# Mutating a minibinder against a PIG-L family deacetylase

The target was a PIG-L family deacetylase.

Target sequence: MKTLSMAAAGLPLKVLCLGAHADDIEIGAGGTILGLIAAGVRLDVHWCVMSATPERALETRRSAAAFLEGAACAAVEVCGFEDSYFPSQSREIKQFLLALRERVEPDVIFTHSRFDAHQDHQELNKLTTNVFRDHFVLEYEIPKWDGDFVERNTYVPLLPGMIERKIELLMEHFSTQRSKDWFHEDVFRGVARVRGMECRSPSLFAEAFTVRKLALV

Starting binder sequence: MSRLELVDAGKLREYGFEVLEDEDGEPYLKRDGRNVVVVSEKDIREGDDPYLAFVLAVPKSPDPDDQDDYDIFYAKFDEDGNLLEVKKHN

A model of the two together, with the target as the first chain:
Amino acid sequence: MKTLSMAAAGLPLKVLCLGAHADDIEIGAGGTILGLIAAGVRLDVHWCVMSATPERALETRRSAAAFLEGAACAAVEVCGFEDSYFPSQSREIKQFLLALRERVEPDVIFTHSRFDAHQDHQELNKLTTNVFRDHFVLEYEIPKWDGDFVERNTYVPLLPGMIERKIELLMEHFSTQRSKDWFHEDVFRGVARVRGMECRSPSLFAEAFTVRKLALV
Amino acid sequence: MSRLELVDAGKLREYGFEVLEDEDGEPYLKRDGRNVVVVSEKDIREGDDPYLAFVLAVPKSPDPDDQDDYDIFYAKFDEDGNLLEVKKHN
Repeated sequence: MKTLSMAAAGLPLKVLCLGAHADDIEIGAGGTILGLIAAGVRLDVHWCVMSATPERALETRRSAAAFLEGAACAAVEVCGFEDSYFPSQSREIKQFLLALRERVEPDVIFTHSRFDAHQDHQELNKLTTNVFRDHFVLEYEIPKWDGDFVERNTYVPLLPGMIERKIELLMEHFSTQRSKDWFHEDVFRGVARVRGMECRSPSLFAEAFTVRKLALV
Repeated sequence: MSRLELVDAGKLREYGFEVLEDEDGEPYLKRDGRNVVVVSEKDIREGDDPYLAFVLAVPKSPDPDDQDDYDIFYAKFDEDGNLLEVKKHN
């Protein structure tokens, strides 16, 4: 399979990461971000978490700082939208995203999957695609008990060691989530192993995304 | 819980904000008699230089029960808490 590169080593890439809750971005795209940094891409990352309690906000700020170590620029933004009620806050979230679009000119956007069963994830996906119409959008997956594990059309093979680094950071920084069945290293490794198999990743691991639109030249 | 106490929030008075303290001594903001909501807090790093920024929403209606629309402001501070920028969006 021919591979495409988002950026070459030494070149800039502006990345916007959108997550409904703490840990969503890391789980869905953390290995991809670590891999871009390790490959020497000059990342300018805007990491935006829409909802977090004070304790979860502290976790997410520390986690994002660790994942973004070595990025050229980073902005970690934590919002105060109400967890579990994004559909009733759609207007306010949209206004926030419209303002964000005026300040951030991303080359690539990471957001939740349209197939995600969680209503906050679905709402953020809808608003992302509504606001960012002319952008390259990668929709990441969150493995969980809802059974919304579906086919993907885009793969990022992980560099050697990146799955273990991703898991190490997740388990270190989100200690409040360790009691959850789905928040487990075996789940994170297992999903990445299946996706790595599907794309024949040389490291055996990959993160998978859905892309609705891709323009080639 | 806002991190406004980490910065020289008093400089926001120059941009039409009132800077107040609640009964616990925690800073909060008003503008034109309306409570300002801190929508997000942003930790920024450019190279090794850290900044703290706030996204502020001001209700367009004076009625606290009629909060359908907002003016959005950005306020950016350096690592010493000095105000660098205030910008209104929309």

All structures and binding changes described here were computed, not measured.

## Step 1: D8R and H89L

According to the model, D8R with H89L likely diminished binding greatly relative to the starting design, which served as the reference. Both binder residues sat in loops: D8 had no steady target contact, while H89 rested against target R103. The variant could not be placed confidently on the target, and neither mutation could be blamed individually. Both were discarded.

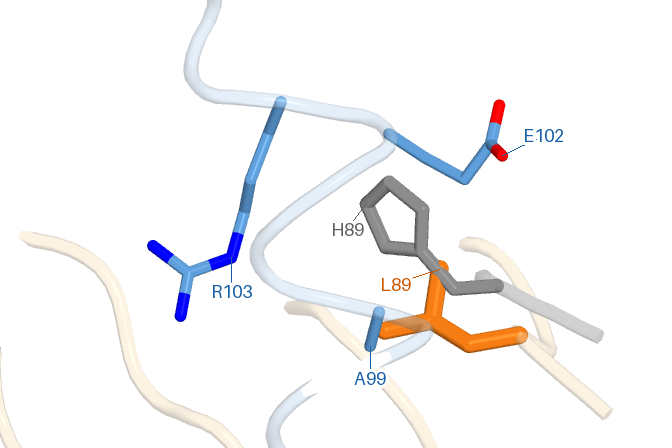
H89L is shown near target A99, E102 and R103, with the old side chain gray, the new one orange and target residues blue. In every panel, a dashed line is a polar contact in that particular model; the text goes by what most predictions agree on, which may be fewer bonds.

## Step 2: R45S and P59A

With R45S and P59A, binding was expected to fall far below that of the reference. In binder strand 3, R45 had hydrogen-bonded to the backbone of target L68 and A71 and paired its own backbone with target A74. Binder P59, in strand 4, had no lasting contact. No reliable pose emerged, perhaps because serine lacks arginine's reach, although P59A may have contributed. The reference stayed.

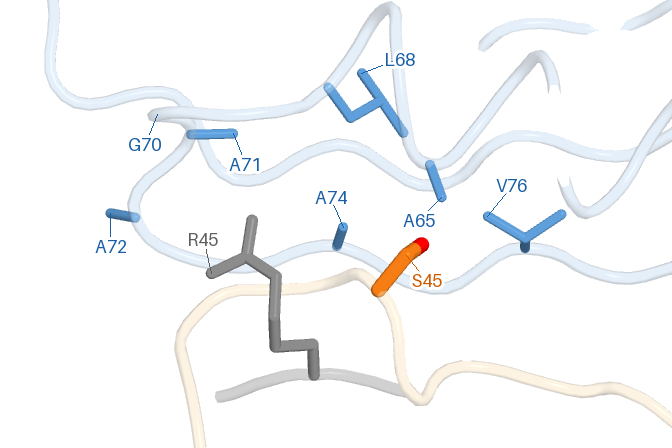
R45S is overlaid on the reference pose near target L68, A71 and A74.

## Step 3: R3A and L29I

R3A with L29I left the predicted hold on the target much looser, and the pair was dropped. Binder loop residue R3 had lain against target R61 despite their shared positive charge, while binder L29, in strand 2, made no steady contact. Removing a like charge would normally seem helpful, yet the variant had no dependable pose. The contacts did not explain this well.

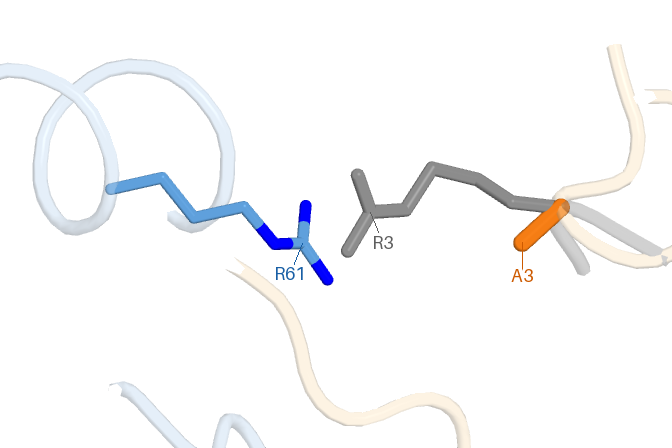
R3A is overlaid on the reference pose beside target R61.

## Step 4: E41F

The model's output for E41F was severely impaired binding. Binder E41, in strand 3, had formed a salt bridge with target R61 and a backbone hydrogen bond with target V78. Phenylalanine removed the charge and added a bulky ring, which may have disturbed the pairing of binder and target strands. With no trustworthy pose, that remained an inference. E41 was retained.

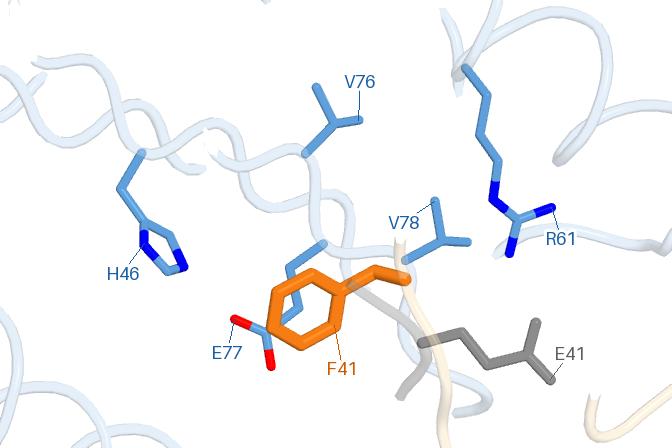
E41F is overlaid on the reference pose near target R61, E77 and V78.

## Step 5: D68S

Predicted binding after D68S was far worse than that of the reference, and the mutation was rejected. Binder loop residue D68 had hydrogen-bonded through its backbone to target R91, whereas the variant found no convincing placement. Serine offers the same backbone groups, so that bond alone did not explain the loss. The carboxylate may have shaped the loop or attracted the nearby arginine.

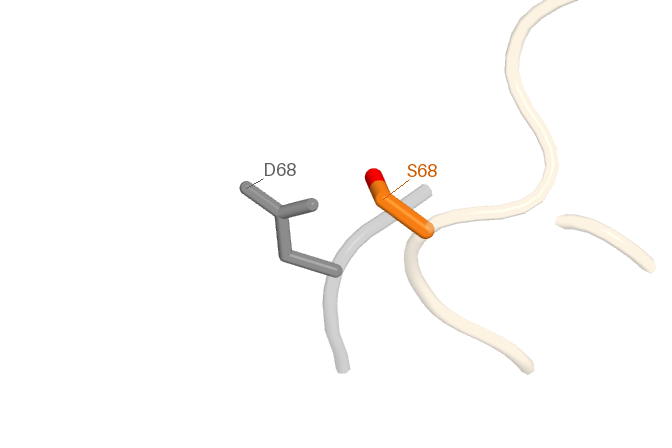
D68S is shown with no target residue close enough to be drawn.

## Step 6: E41D and R45A

What E41D and R45A did to this binder was lower its computed affinity sharply. Both shortened side chains in strand 3, and the bound arrangement became uncertain. Aspartate kept the charge of binder E41 but had less reach toward target R61, while alanine could not replace the side-chain bonds from binder R45 to target L68 and A71. Either could have mattered, and neither was kept.

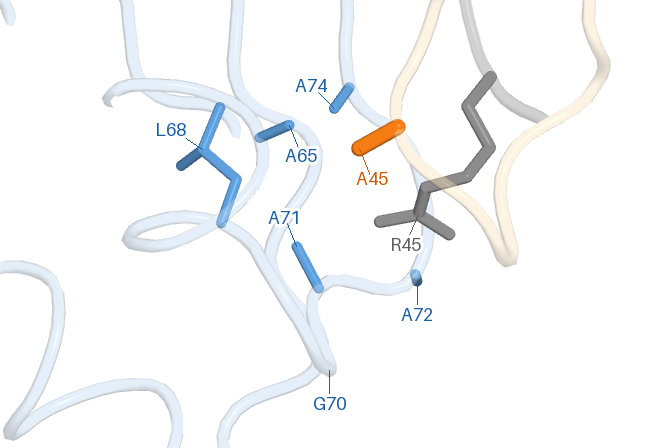
R45A is overlaid on the reference pose near target L68, A71 and A74.

## Step 7: E46Q

From what the model said, E46Q likely weakened binding a great deal. Binder E46, in strand 3, had only grazed target A72 and C73, yet exchanging its acid for a similarly sized amide left no reliable pose. Such light contacts did not account for the result. The reference was unchanged.

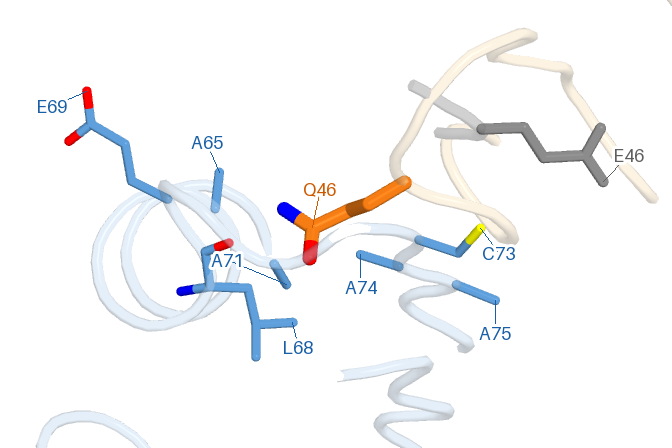
E46Q is overlaid on the reference pose near target A71, C73 and A74.

## Step 8: H89E

Once H89E was introduced, binding was expected to increase relative to the reference. The binder's loop histidine had simply packed against target R103, whereas glutamate formed a salt bridge with it. That complementary charge probably explained the gain, which came even though binder K42 lost its contact with target A75. The H89E variant became the reference.

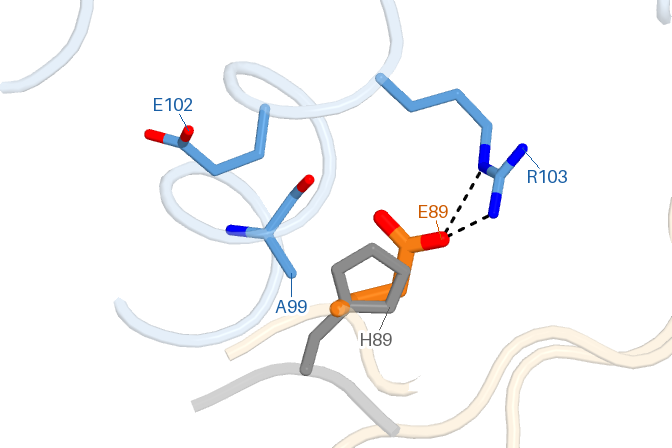
H89E is shown near target A99, E102 and R103.

## Step 9: D68S with E89 in place

D68S left the modelled grip far looser than that of the new reference. Here binder D68 had leaned on target R91, with its backbone hydrogen-bonded to target R91 and Q95. As in step 5, the serine variant could not be positioned with confidence, suggesting that the new salt bridge did not make up for whatever aspartate supplied. D68 stayed.

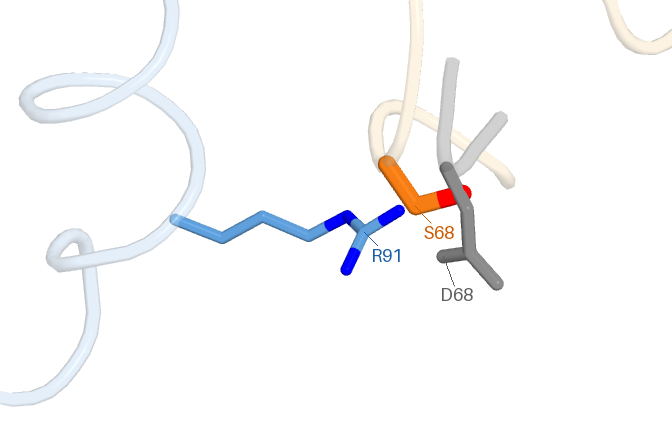
D68S is overlaid on the reference pose beside target R91.

## Step 10: D43E and D68Y

For D43E with D68Y, the model returned strongly impaired binding. Binder D43, in strand 3, had made a salt bridge with target R61 and a backbone pairing with target V76. The longer glutamate might have misaligned that bridge, while tyrosine removed the negative charge near target R91. No clear pose emerged and the effects could not be separated. Both mutations were set aside.

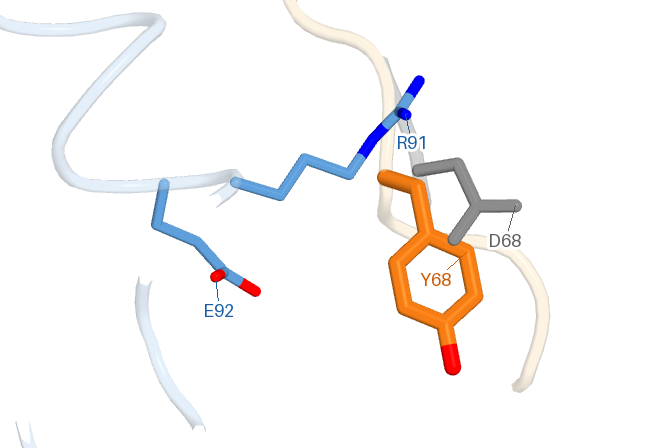
D68Y is overlaid on the reference pose near target R91 and E92.

## Step 11: E89L

Computed binding after E89L was much worse than that of the reference, so E89 remained. Leucine could not keep the salt bridge to target R103, and the binder's placement became unreliable. Lost charge was probably only part of the reason, since histidine had supported a pose without that bridge. Leucine's shape may also have fitted poorly.

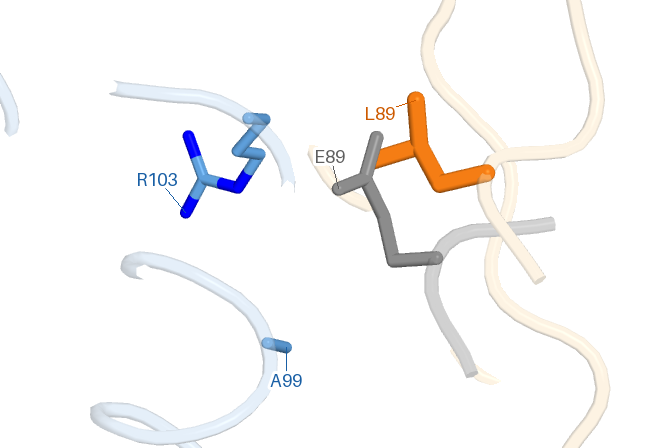
E89L is shown near target A99 and R103.

## Step 12: K42I and E89V

The effect of K42I with E89V was to raise predicted affinity substantially. In binder strand 3, K42 had contacted target H46 and formed a salt bridge with target E77, but it also lay near the like charge of target R103. Isoleucine packed against target E77 without that repulsion, and its β-branched shape generally suits strands. Binder V89 traded the salt bridge for packing against target A99 and R103.

Elsewhere, binder E41 exchanged its salt bridge with target R61 for a hydrogen bond from its backbone. Binder D43 gained packing against that arginine, and binder I72 against target Q95.

One possible reading was that an acid at position 89 mattered less once the lysine was gone. Valine may also have fitted where leucine had not. Neither mutation was tested alone, so the credit belonged to the pair, and both entered the reference.

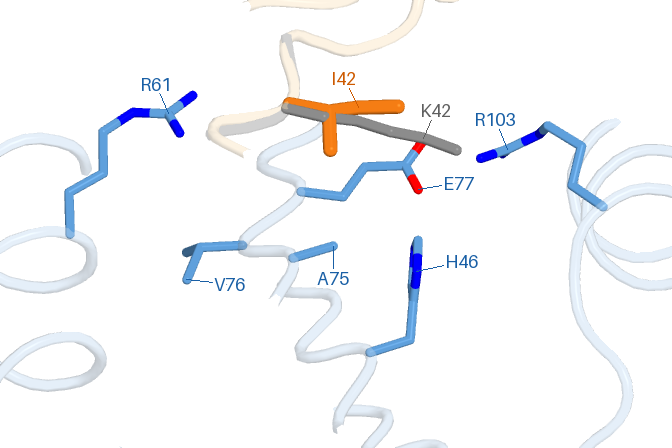
K42I is shown near target H46, A75, E77 and R103.

## Step 13: A57M

By the model's account, A57M likely enhanced binding. Binder A57, in strand 4, had made no steady contact, and the longer methionine just brushed target E92. The flexible side chain may have filled spare room or steadied the binder, but so faint a contact did not establish a cause. A57M was carried into the reference.

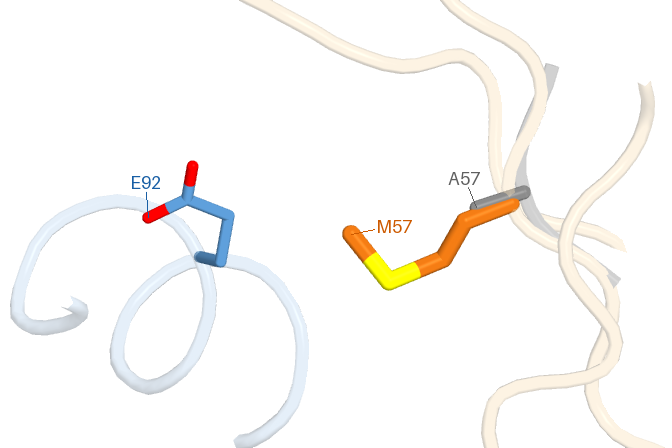
A57M is shown beside target E92.

## Step 14: V39I

With V39I, binding was expected to stay about level with the reference. Binder V39, in strand 3, had paired its backbone with target G80 and nestled against target F81 and F96. Isoleucine preserved all of this and added packing against target G80. The aromatic patch apparently accepted either β-branched side chain, and the extra contact brought no clear benefit. The reference kept V39.

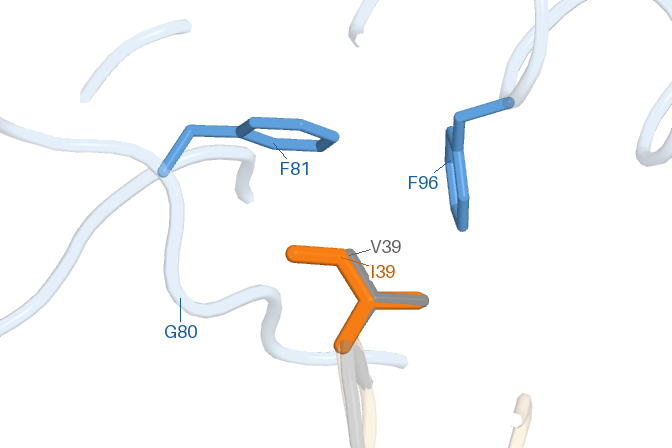
V39I is shown near target G80, F81 and F96.

## Step 15: R3N and D68E

R3N with D68E left the predicted hold about as it was. Binder N3 removed the like charge near target R61 and made no lasting contact. Binder E68 kept the backbone hydrogen bond to target Q95 and added a backbone hydrogen bond, packing and a salt bridge with target R91.

This was consistent with a preference for an acid at position 68, and suggested that arginine was not essential at position 3. However, a gain at one site could have masked a loss at the other. Neither mutation was adopted.

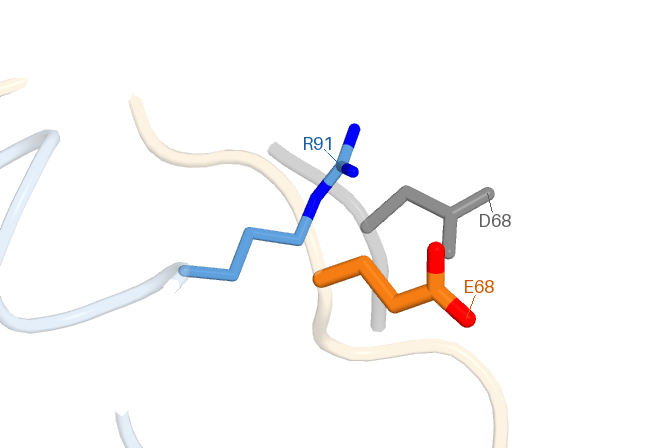
D68E is shown beside target R91.

## Step 16: E41W

The model's result for E41W was greatly impaired binding. Binder E41 had used its backbone to hydrogen-bond with target R61 and V78. The variant took a different pose, in which W41 hydrogen-bonded to target E77 and lay against target E77, C79, F96 and R103. These contacts therefore belonged to a rearranged interface.

Because the reference already lacked the E41 salt bridge, aromatic bulk was a plausible common cause for this result and that of E41F. Glutamate was retained.

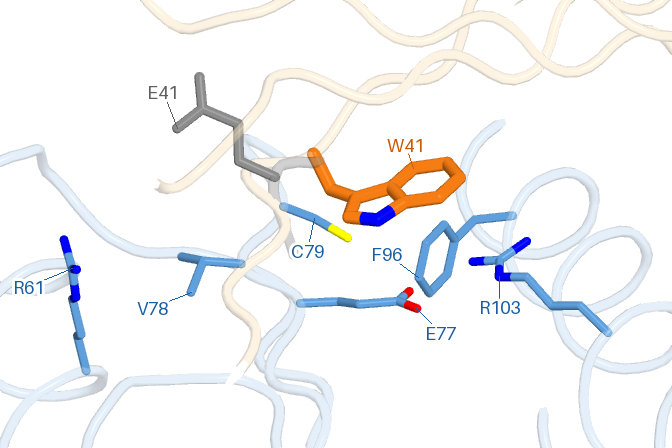
E41W is shown with target R61, E77, V78, C79, F96 and R103.

## Step 17: V39I and R45S

Predicted binding after V39I and R45S was far worse than that of the reference, and the pair was rejected. No dependable pose was found. Since V39I alone had been tolerated against target F81 and F96 in the same reference, R45S was the likelier cause. Serine was presumably too short to reach the backbone of target L68 and A71.

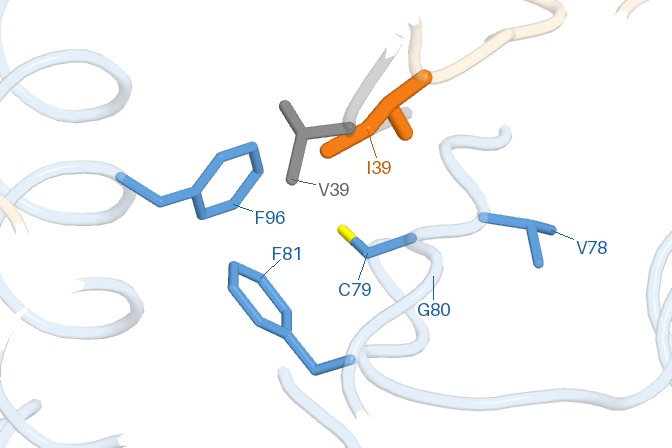
V39I is overlaid on the reference pose near target G80, F81 and F96.

## The best design overall

The best design was the reference from step 13, which differed from the start by K42I, A57M and H89V. Its predicted binding was far better than that of the starting design, and its interface was modelled with confidence.

Final binder sequence: MSRLELVDAGKLREYGFEVLEDEDGEPYLKRDGRNVVVVSEIDIREGDDPYLAFVLMVPKSPDPDDQDDYDIFYAKFDEDGNLLEVKKVN

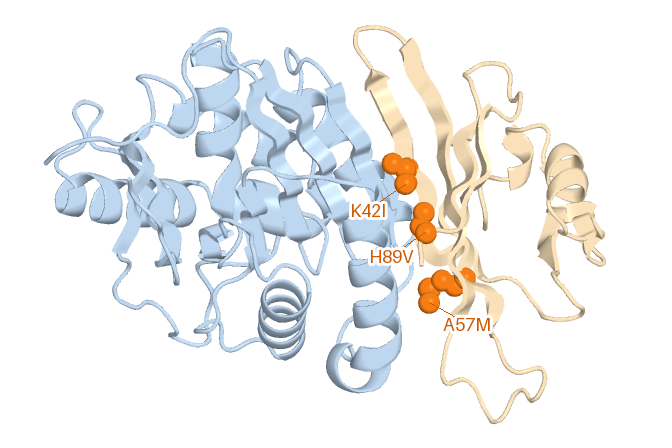
The final complex is shown with the target pale blue, the binder pale orange and the side chains that differ from the start as orange spheres.

## What this target wants from a binder

The predictions favored an interface built on strand pairing, with the backbone of binder positions 39, 41, 43, 45 and 47 bonded to target G80, V78, V76, A74 and A72, respectively. Along that stretch, they favored valine or isoleucine at 39 against target F81 and F96, glutamate at 41, aspartate at 43 beside target R61, and arginine at 45 to reach the backbone of target L68 and A71.

Around this core, they favored isoleucine at binder position 42 together with valine at 89, methionine at 57, and an acid at 68 near target R91 and Q95. Binder V55, Y70, I72 and Y74 supplied further packing, although they were never varied.

The predictions argued against large aromatic residues at binder position 41, short side chains at 45, glutamine at 46 and serine at 68. They also disfavored leucine at 89, which was tried only while lysine occupied position 42.